The target is CRISPR-associated endoribonuclease Cas2.

Target sequence: MYAIIVYDVGVERIDAVRHILKKYLTWIQNSAFEGEITTGKLEEVRILIANVIDKEKDSVVVYSINNPAWIEKKTWGRDKGTTDNVL

Starting binder sequence: SPIERRIQRVKRRISEFLRQGKITPEQAETLRPMASVLENPAPGKDEVVKRVLKAIEEVLDAAA

Predicted structure:
């Protein structure tokens, strides 16, 4: 499969996240990596990322492109799309 | 640039397809950030950007 990983991670953890991602994927710009990856390797990435992020503050969004026209979105950590009306 | 215009065209197609009911709001929320991540890429990343754009365009073409 082909994946794009976009992250919004605290500055104190961002280098750790980038170090993990560069082992599997190619940097595009700012906070995004891409590349071909197997499901098994993506699960390895998920586990490594889970160990270094703050699940309450950090967000890592994974877009998986599966042939022929299927894109999946998964969020590791805080899901910014579900930020409630705290008021 | 031609690539930047292609990115903007994809973003407009996503919005149009959402309005026409060809894709769901969830699909649009998946595709739109993917297109946005391709703006202002690192030098020498044109082939990567084109690869991602092609993947998004294939999804939109299938929904047409």
């Amino acid at each position: 499969m082909y994946a794009i990983i976009v992250y919004d991670v605290g500055v104190e953890r961002i280098d750790a996240v980038r170090h993990i991602l560069k082992k599997y994927l190619t940097w595009i710009q700012n906070s995004a990596f891409e590349g071909e990856i197997t499901t098994g390797k993506l699960e390895e990435v998920r586990i490594l990322i889970a160990n270094v992020i703050d699940k309450e503050k950090d967000s890592v969004v994974v877009y998986s492109i599966n042939n022929p026209a299927w894109i999946e979105k998964k969020t590791w950590g805080r899901d910014k799309g579900t930020t409630d009306n705290v008021l | 640039s031609p690539i930047e215009r292609r990115i903007q065209r994809v973003k407009r197609r996503i919005s149009e397809f959402l309005r026409q009911g060809k894709i769901t709001p969830e699909q649009a929320e998946t595709l739109r950030p993917m297109a946005s991540v391709l703006e202002n890429p690192a030098p020498g990343k044109d082939e990567v950007v084109k690869r991602v754009l092609k993947a998004i365009e294939e999804v939109l073409d299938a929904a047409a």

All structures and effects on binding described here are computational predictions, not measurements.

## Variant 1: L31F and N40Y

Combining L31F and N40Y gives a poorer predicted binder than the starting design, which remains the current lead. Originally, L31 in helix 2 rests against target I71, and loop residue N40 grazes target Q29. The variant cannot be placed reliably on the target, so contacts cannot show which mutation is responsible.

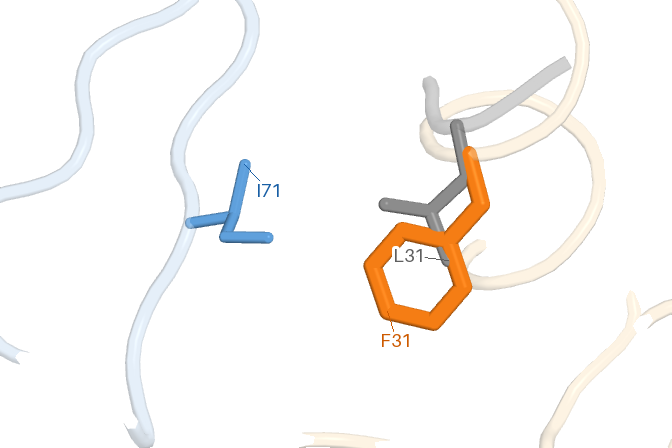
L31F beside target I71, with the old side chain in gray, the new one in orange and the target in blue. Each close-up shows one of several predicted models, with close polar atoms joined by dashes; some don't hold up in repeat predictions, and the text doesn't count them.

## Variant 2: T30I

T30I yields a far better predicted binder and becomes the current lead. The threonine in helix 2 lies against target Y63, I71 and K73; isoleucine keeps these contacts and adds target E72. Replacing a hydroxyl with a larger hydrocarbon group probably suits the aromatic and aliphatic surface of these strands. Nearby, binder Q27 gains contact with target I71 as binder M34 loses it.

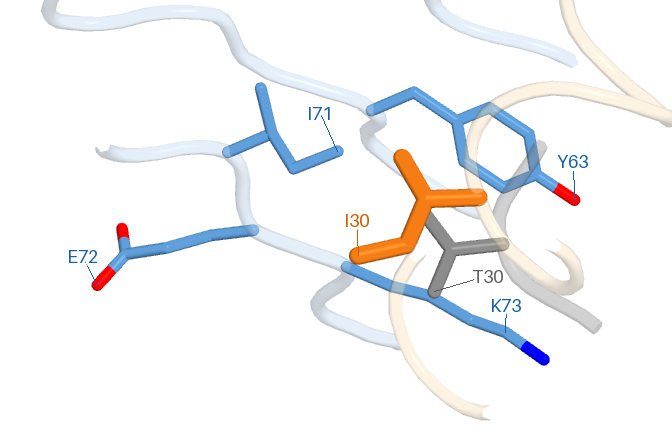
T30I with target Y63, I71, E72 and K73.

## Variant 3: V48A

With V48A, the design is a much better predicted binder, and the mutation is carried forward. Alanine at this helix 3 position touches target I28 and E34, just as valine does. The gains lie nearby: binder V49 meets target I28, binder R51 meets target Y2, and the backbone of binder V52 hydrogen-bonds to that tyrosine. The smaller side chain may let the helix settle closer.

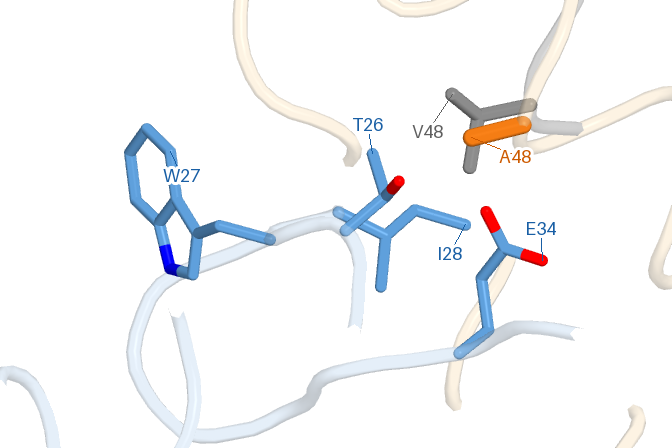
V48A with target T26, W27, I28 and E34.

## Variant 4: Q27L

Q27L makes a poorer predicted binder than the current lead and is dropped. Glutamine in helix 2 packs against target I71, whereas leucine hardly reaches it. Binder I30, L31 and M34 also lose contact with target E72, I71 and I65, respectively, suggesting that the helix sits less well despite the added hydrophobicity.

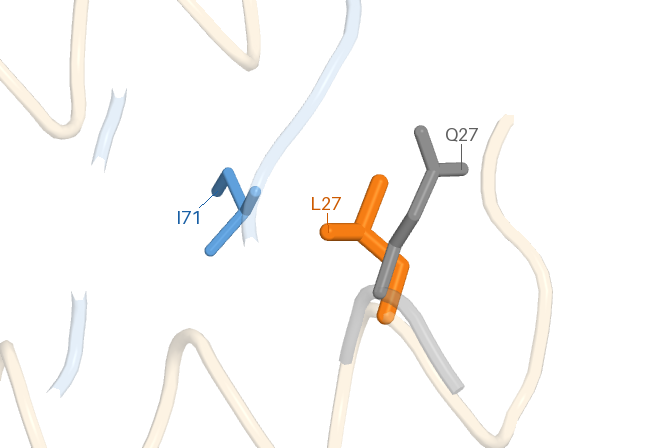
Q27L beside target I71.

## Variant 5: V37S

The V37S variant is a far poorer predicted binder and is not kept. Serine preserves the backbone hydrogen bond from helix 2 to target Q29 but loses valine's packing against target I28 and A32. Binder A48 and V49 also part from target I28. A small polar side chain appears unable to fill this nonpolar patch.

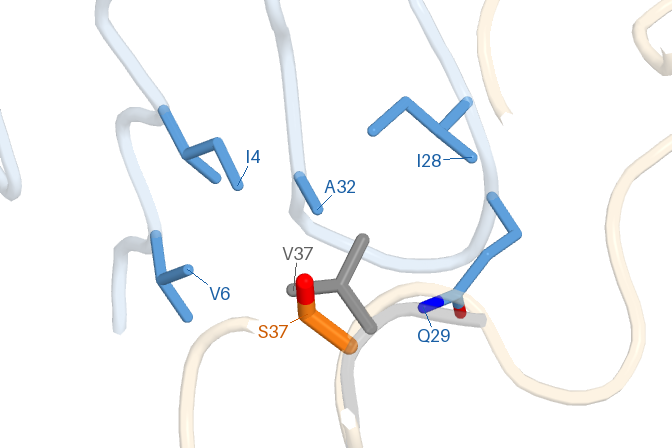
V37S among target I4, V6, I28, Q29 and A32.

## Variant 6: V49M and V52I

Together, V49M and V52I produce a much poorer predicted binder, so the current lead stands. In helix 3, V49 touches target I28, while methionine finds no stable partner. Binder I52 retains valine's contacts and adds packing against target Y2. This casts suspicion on V49M, although the pair alone cannot separate the effects.

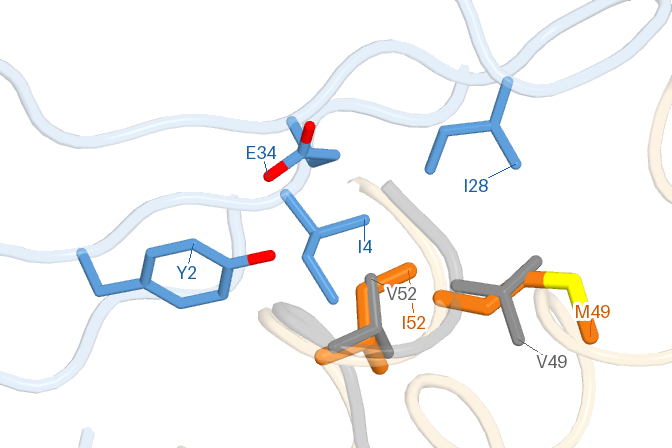
V49M and V52I with target Y2, I4, I28 and E34.

## Variant 7: P41L

P41L results in a far poorer predicted binder and is discarded. The loop proline only brushes target I28 and Q29. Leucine packs against target Q29, but neighbouring binder A42 loses both its contact with target W27 and its backbone hydrogen bond to target I28. Proline's rigidity may hold the loop in shape for that pairing.

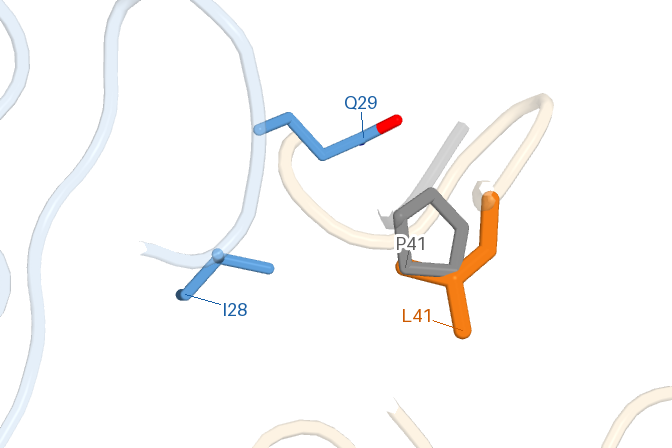
P41L beside target I28 and Q29.

## Variant 8: E26Y

E26Y leaves predicted binding about the same, and the current lead is unchanged. The glutamate in helix 2 has no lasting target contact. Tyrosine lies against target E72 and hydrogen-bonds to the backbone of target K73, while binder E29 forms a salt bridge with that lysine. The added contacts bring no clear benefit.

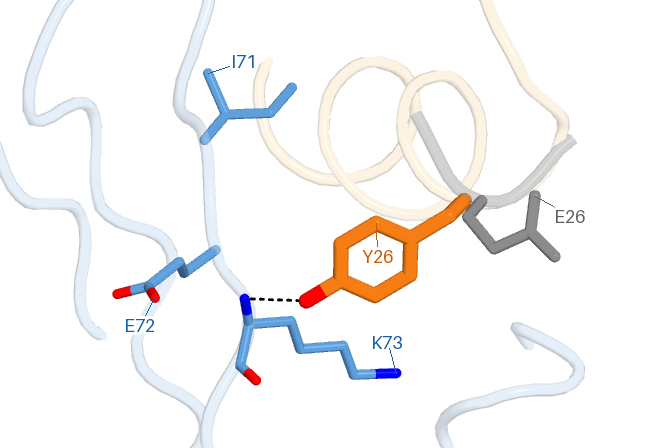
E26Y with target I71, E72 and K73.

## Variant 9: E58D

The E58D variant is neither a better nor a poorer predicted binder to any clear degree, and is not adopted. Both acidic residues only skim target P68 from helix 3, so shortening the side chain probably has little to disturb.

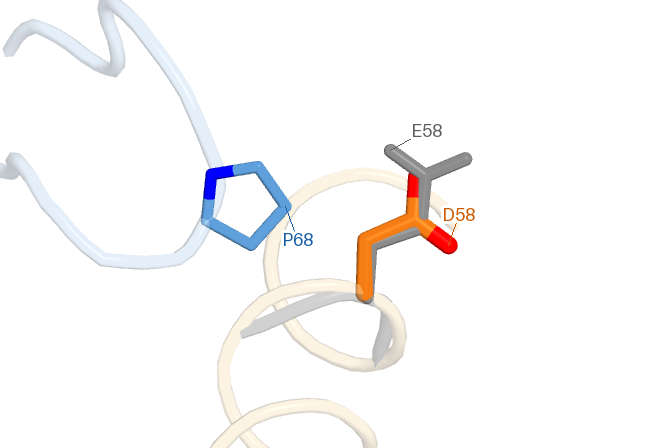
E58D beside target P68.

## Variant 10: V37Q

V37Q gives a much poorer predicted binder and is set aside. Glutamine keeps the contact with target A32 and the backbone bond to target Q29, and adds packing against target V6 and a further hydrogen bond to target Q29. However, binder positions 37, 48 and 49 all lose target I28, as with serine. Extra polar bonding apparently cannot replace that nonpolar packing.

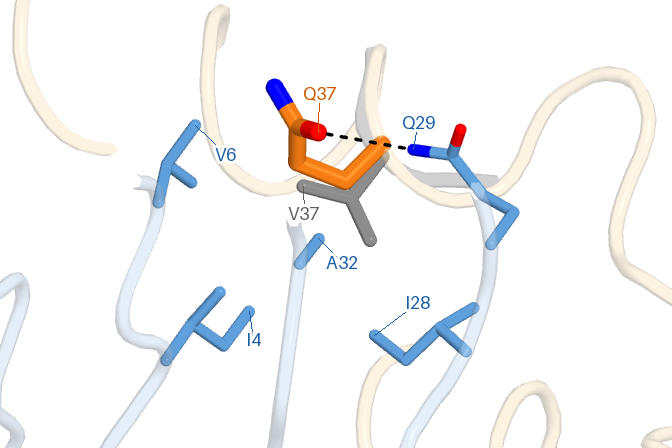
V37Q among target I4, V6, I28, Q29 and A32.

## Variant 11: E26Y and L38A

Pairing E26Y with L38A makes a better predicted binder, which becomes the current lead. Binder Y26 again engages target E72 and the backbone of target K73. In helix 2, L38 grazes target I28, whereas alanine makes no steady contact; binder V37 gains target I4, and binder V49 loses target I28. Because E26Y alone is neutral, the gain seems to require L38A, by itself or with the tyrosine, perhaps through reduced crowding.

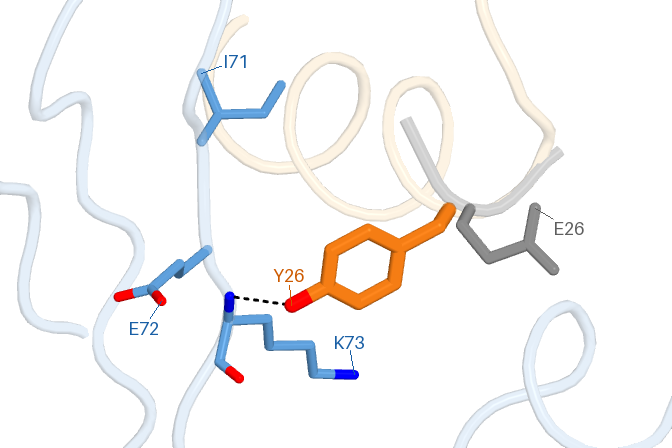
E26Y, one mutation of the pair, with target I71, E72 and K73.

## Variant 12: R51E and V59L

With R51E and V59L, the design is a far poorer predicted binder, and neither is retained. In helix 3, R51 packs against target Y2 and forms a salt bridge with target E34; glutamate loses both interactions and puts like charges together. Binder L59 keeps valine's contacts with target I65 and I71 but loses target P68. Repulsion is a plausible cause, though it is not isolated here.

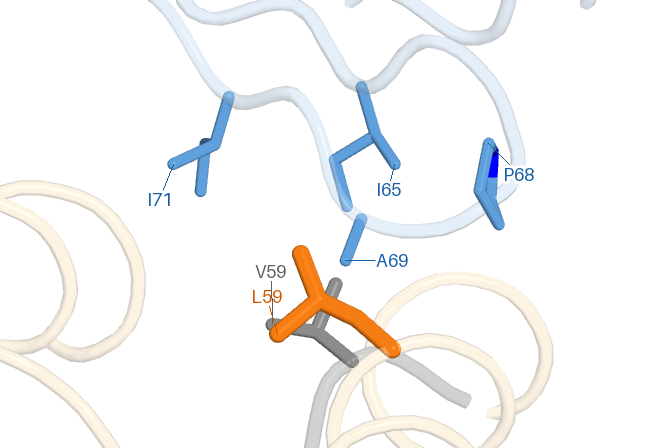
V59L with target I65, P68, A69 and I71.

## Variant 13: Y26L and R51Y

Y26L plus R51Y is a much poorer predicted binder, leaving the current lead in place. Leucine lacks the hydroxyl with which binder Y26 can bond to the backbone of target K73, and tyrosine lacks the charge that pairs binder R51 with target E34. No dependable bound arrangement emerges, so the role of either loss is uncertain.

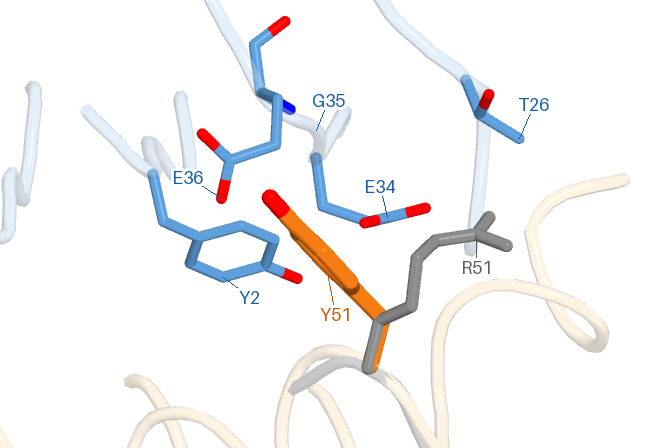
R51Y, laid onto the current lead's pose, with target Y2, T26, E34, G35 and E36.

## Variant 14: A42M and K45W

The loop mutations A42M and K45W yield a far poorer predicted binder and are dropped. Methionine touches target Q29 but gives up alanine's contact with target W27 and backbone pairing with target I28. Tryptophan packs against target W27 and I28, as lysine does, but lacks lysine's hydrogen bond to the target W27 backbone. Either lost bond could loosen the loop.

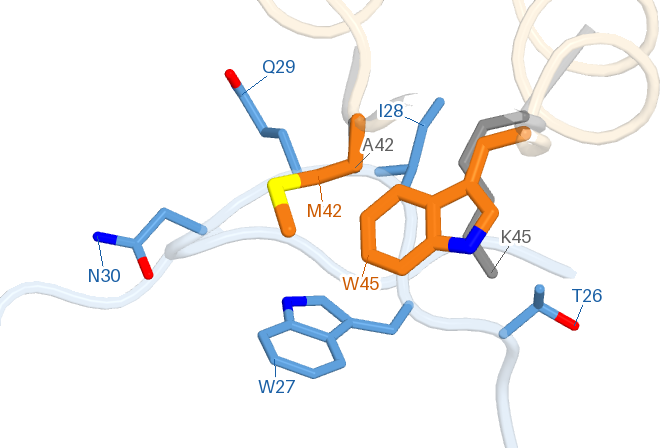
A42M and K45W with target T26, W27, I28, Q29 and N30.

## Variant 15: V52I

On its own, V52I is a comparable predicted binder to the current lead and is not carried forward. Isoleucine maintains the packing against target I4 and E34 and the backbone bond to target Y2, and also rests against that tyrosine. This tolerance points to V49M as the likelier problem in variant 6, although the lead has since changed.

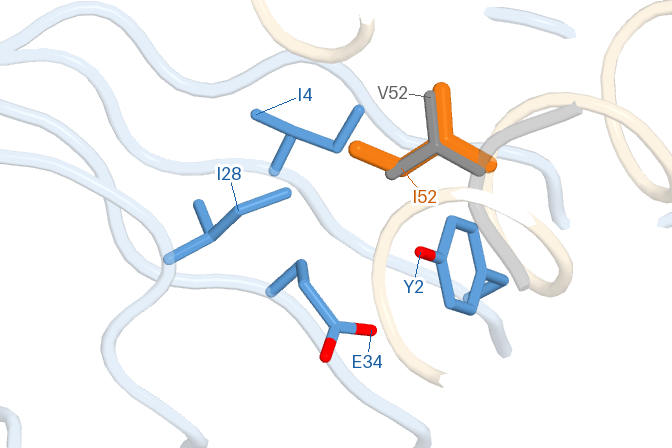
V52I with target Y2, I4, I28 and E34.

## Variant 16: K45L

K45L produces a poorer predicted binder, so lysine stays. Leucine still lies against target W27 and I28, but its side chain cannot donate a hydrogen bond to the target W27 backbone. With other contacts unchanged, that bond is the likely difference.

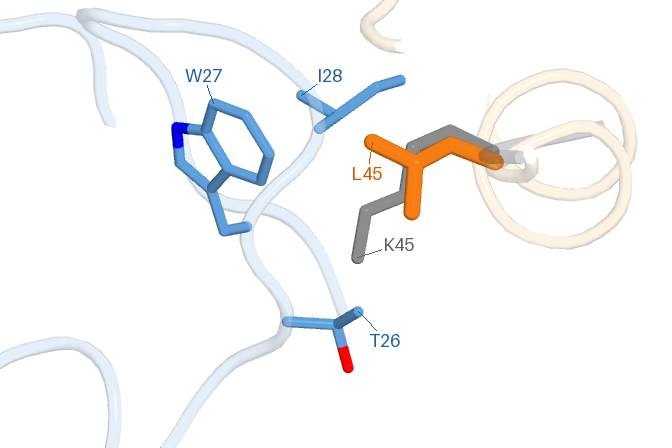
K45L with target T26, W27 and I28.

## Variant 17: E29Q

Predicted binding is essentially unchanged by E29Q, and the current lead is kept. Binder E29 in helix 2 forms a salt bridge with target K73, whereas glutamine only brushes target Y63. The bridge seems to contribute little, as is common for charge pairs exposed to water.

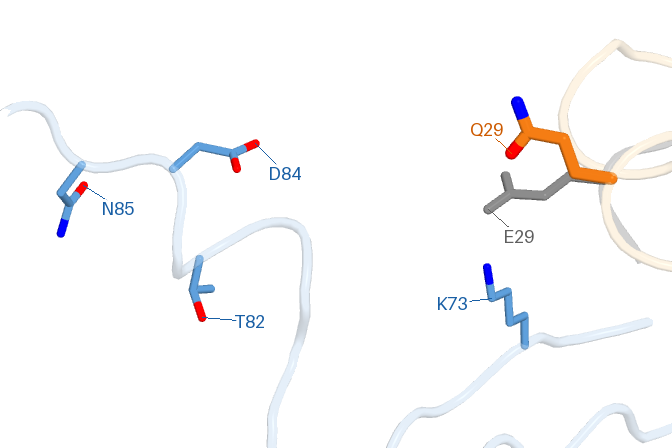
E29Q with target K73, T82, D84 and N85.

## Variant 18: I30V and K45I

Introducing I30V and K45I gives a poorer predicted binder, and neither is adopted. Binder V30 touches the same target residues as isoleucine. Binder I45 adds contact with target Q29 but loses the bond to the target W27 backbone, and the backbone of binder A42 switches from target I28 to target Q29. The altered loop is a plausible cause, consistent with K45L, but I30V may contribute.

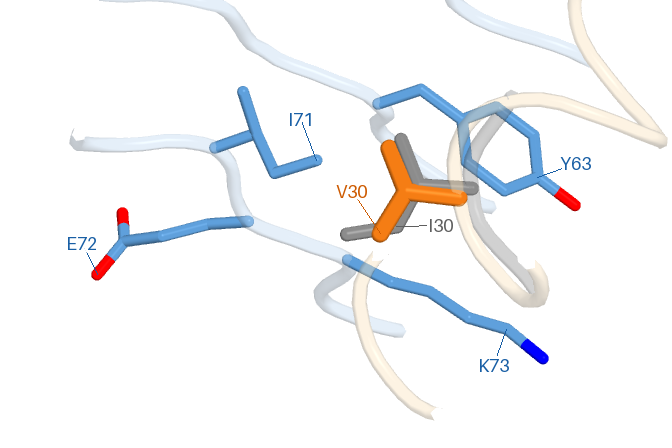
I30V with target Y63, I71, E72 and K73.

## Final design and target preferences

The best design is variant 11, which carries E26Y, T30I, L38A and V48A. It is a far better predicted binder than the starting design, and its interface is modelled with confidence.

Final binder sequence: SPIERRIQRVKRRISEFLRQGKITPYQAEILRPMASVAENPAPGKDEAVKRVLKAIEEVLDAAA

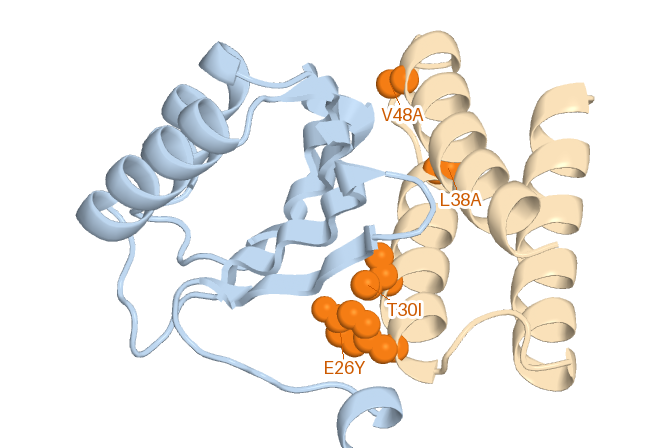
The final complex, with the target in pale blue, the binder in pale orange and side chains that differ from the start as orange spheres.

The predictions favor closely fitted nonpolar side chains against the target's strands. On the binder, these are isoleucine at 30 against target Y63 and I71, valine at 37 against target I4, I28 and A32, and a small alanine at 48 against target I28 and E34. Binder position 52 accepts valine or isoleucine, and glutamine is preferred to leucine at 27. Alanine at 38 is favored alongside tyrosine at 26.

The favored binder loop keeps P41, the backbone pairing of A42 with target I28, and the hydrogen bond from K45 to the target W27 backbone. A positive charge at binder position 51, opposite target E34, also appears preferable, though that evidence comes only from paired mutations. The predictions argue against polar residues at 37, extra bulk at 48, purely nonpolar side chains at 45 and mutations that displace the loop, while conservative changes at binder positions 29 and 58 make little difference.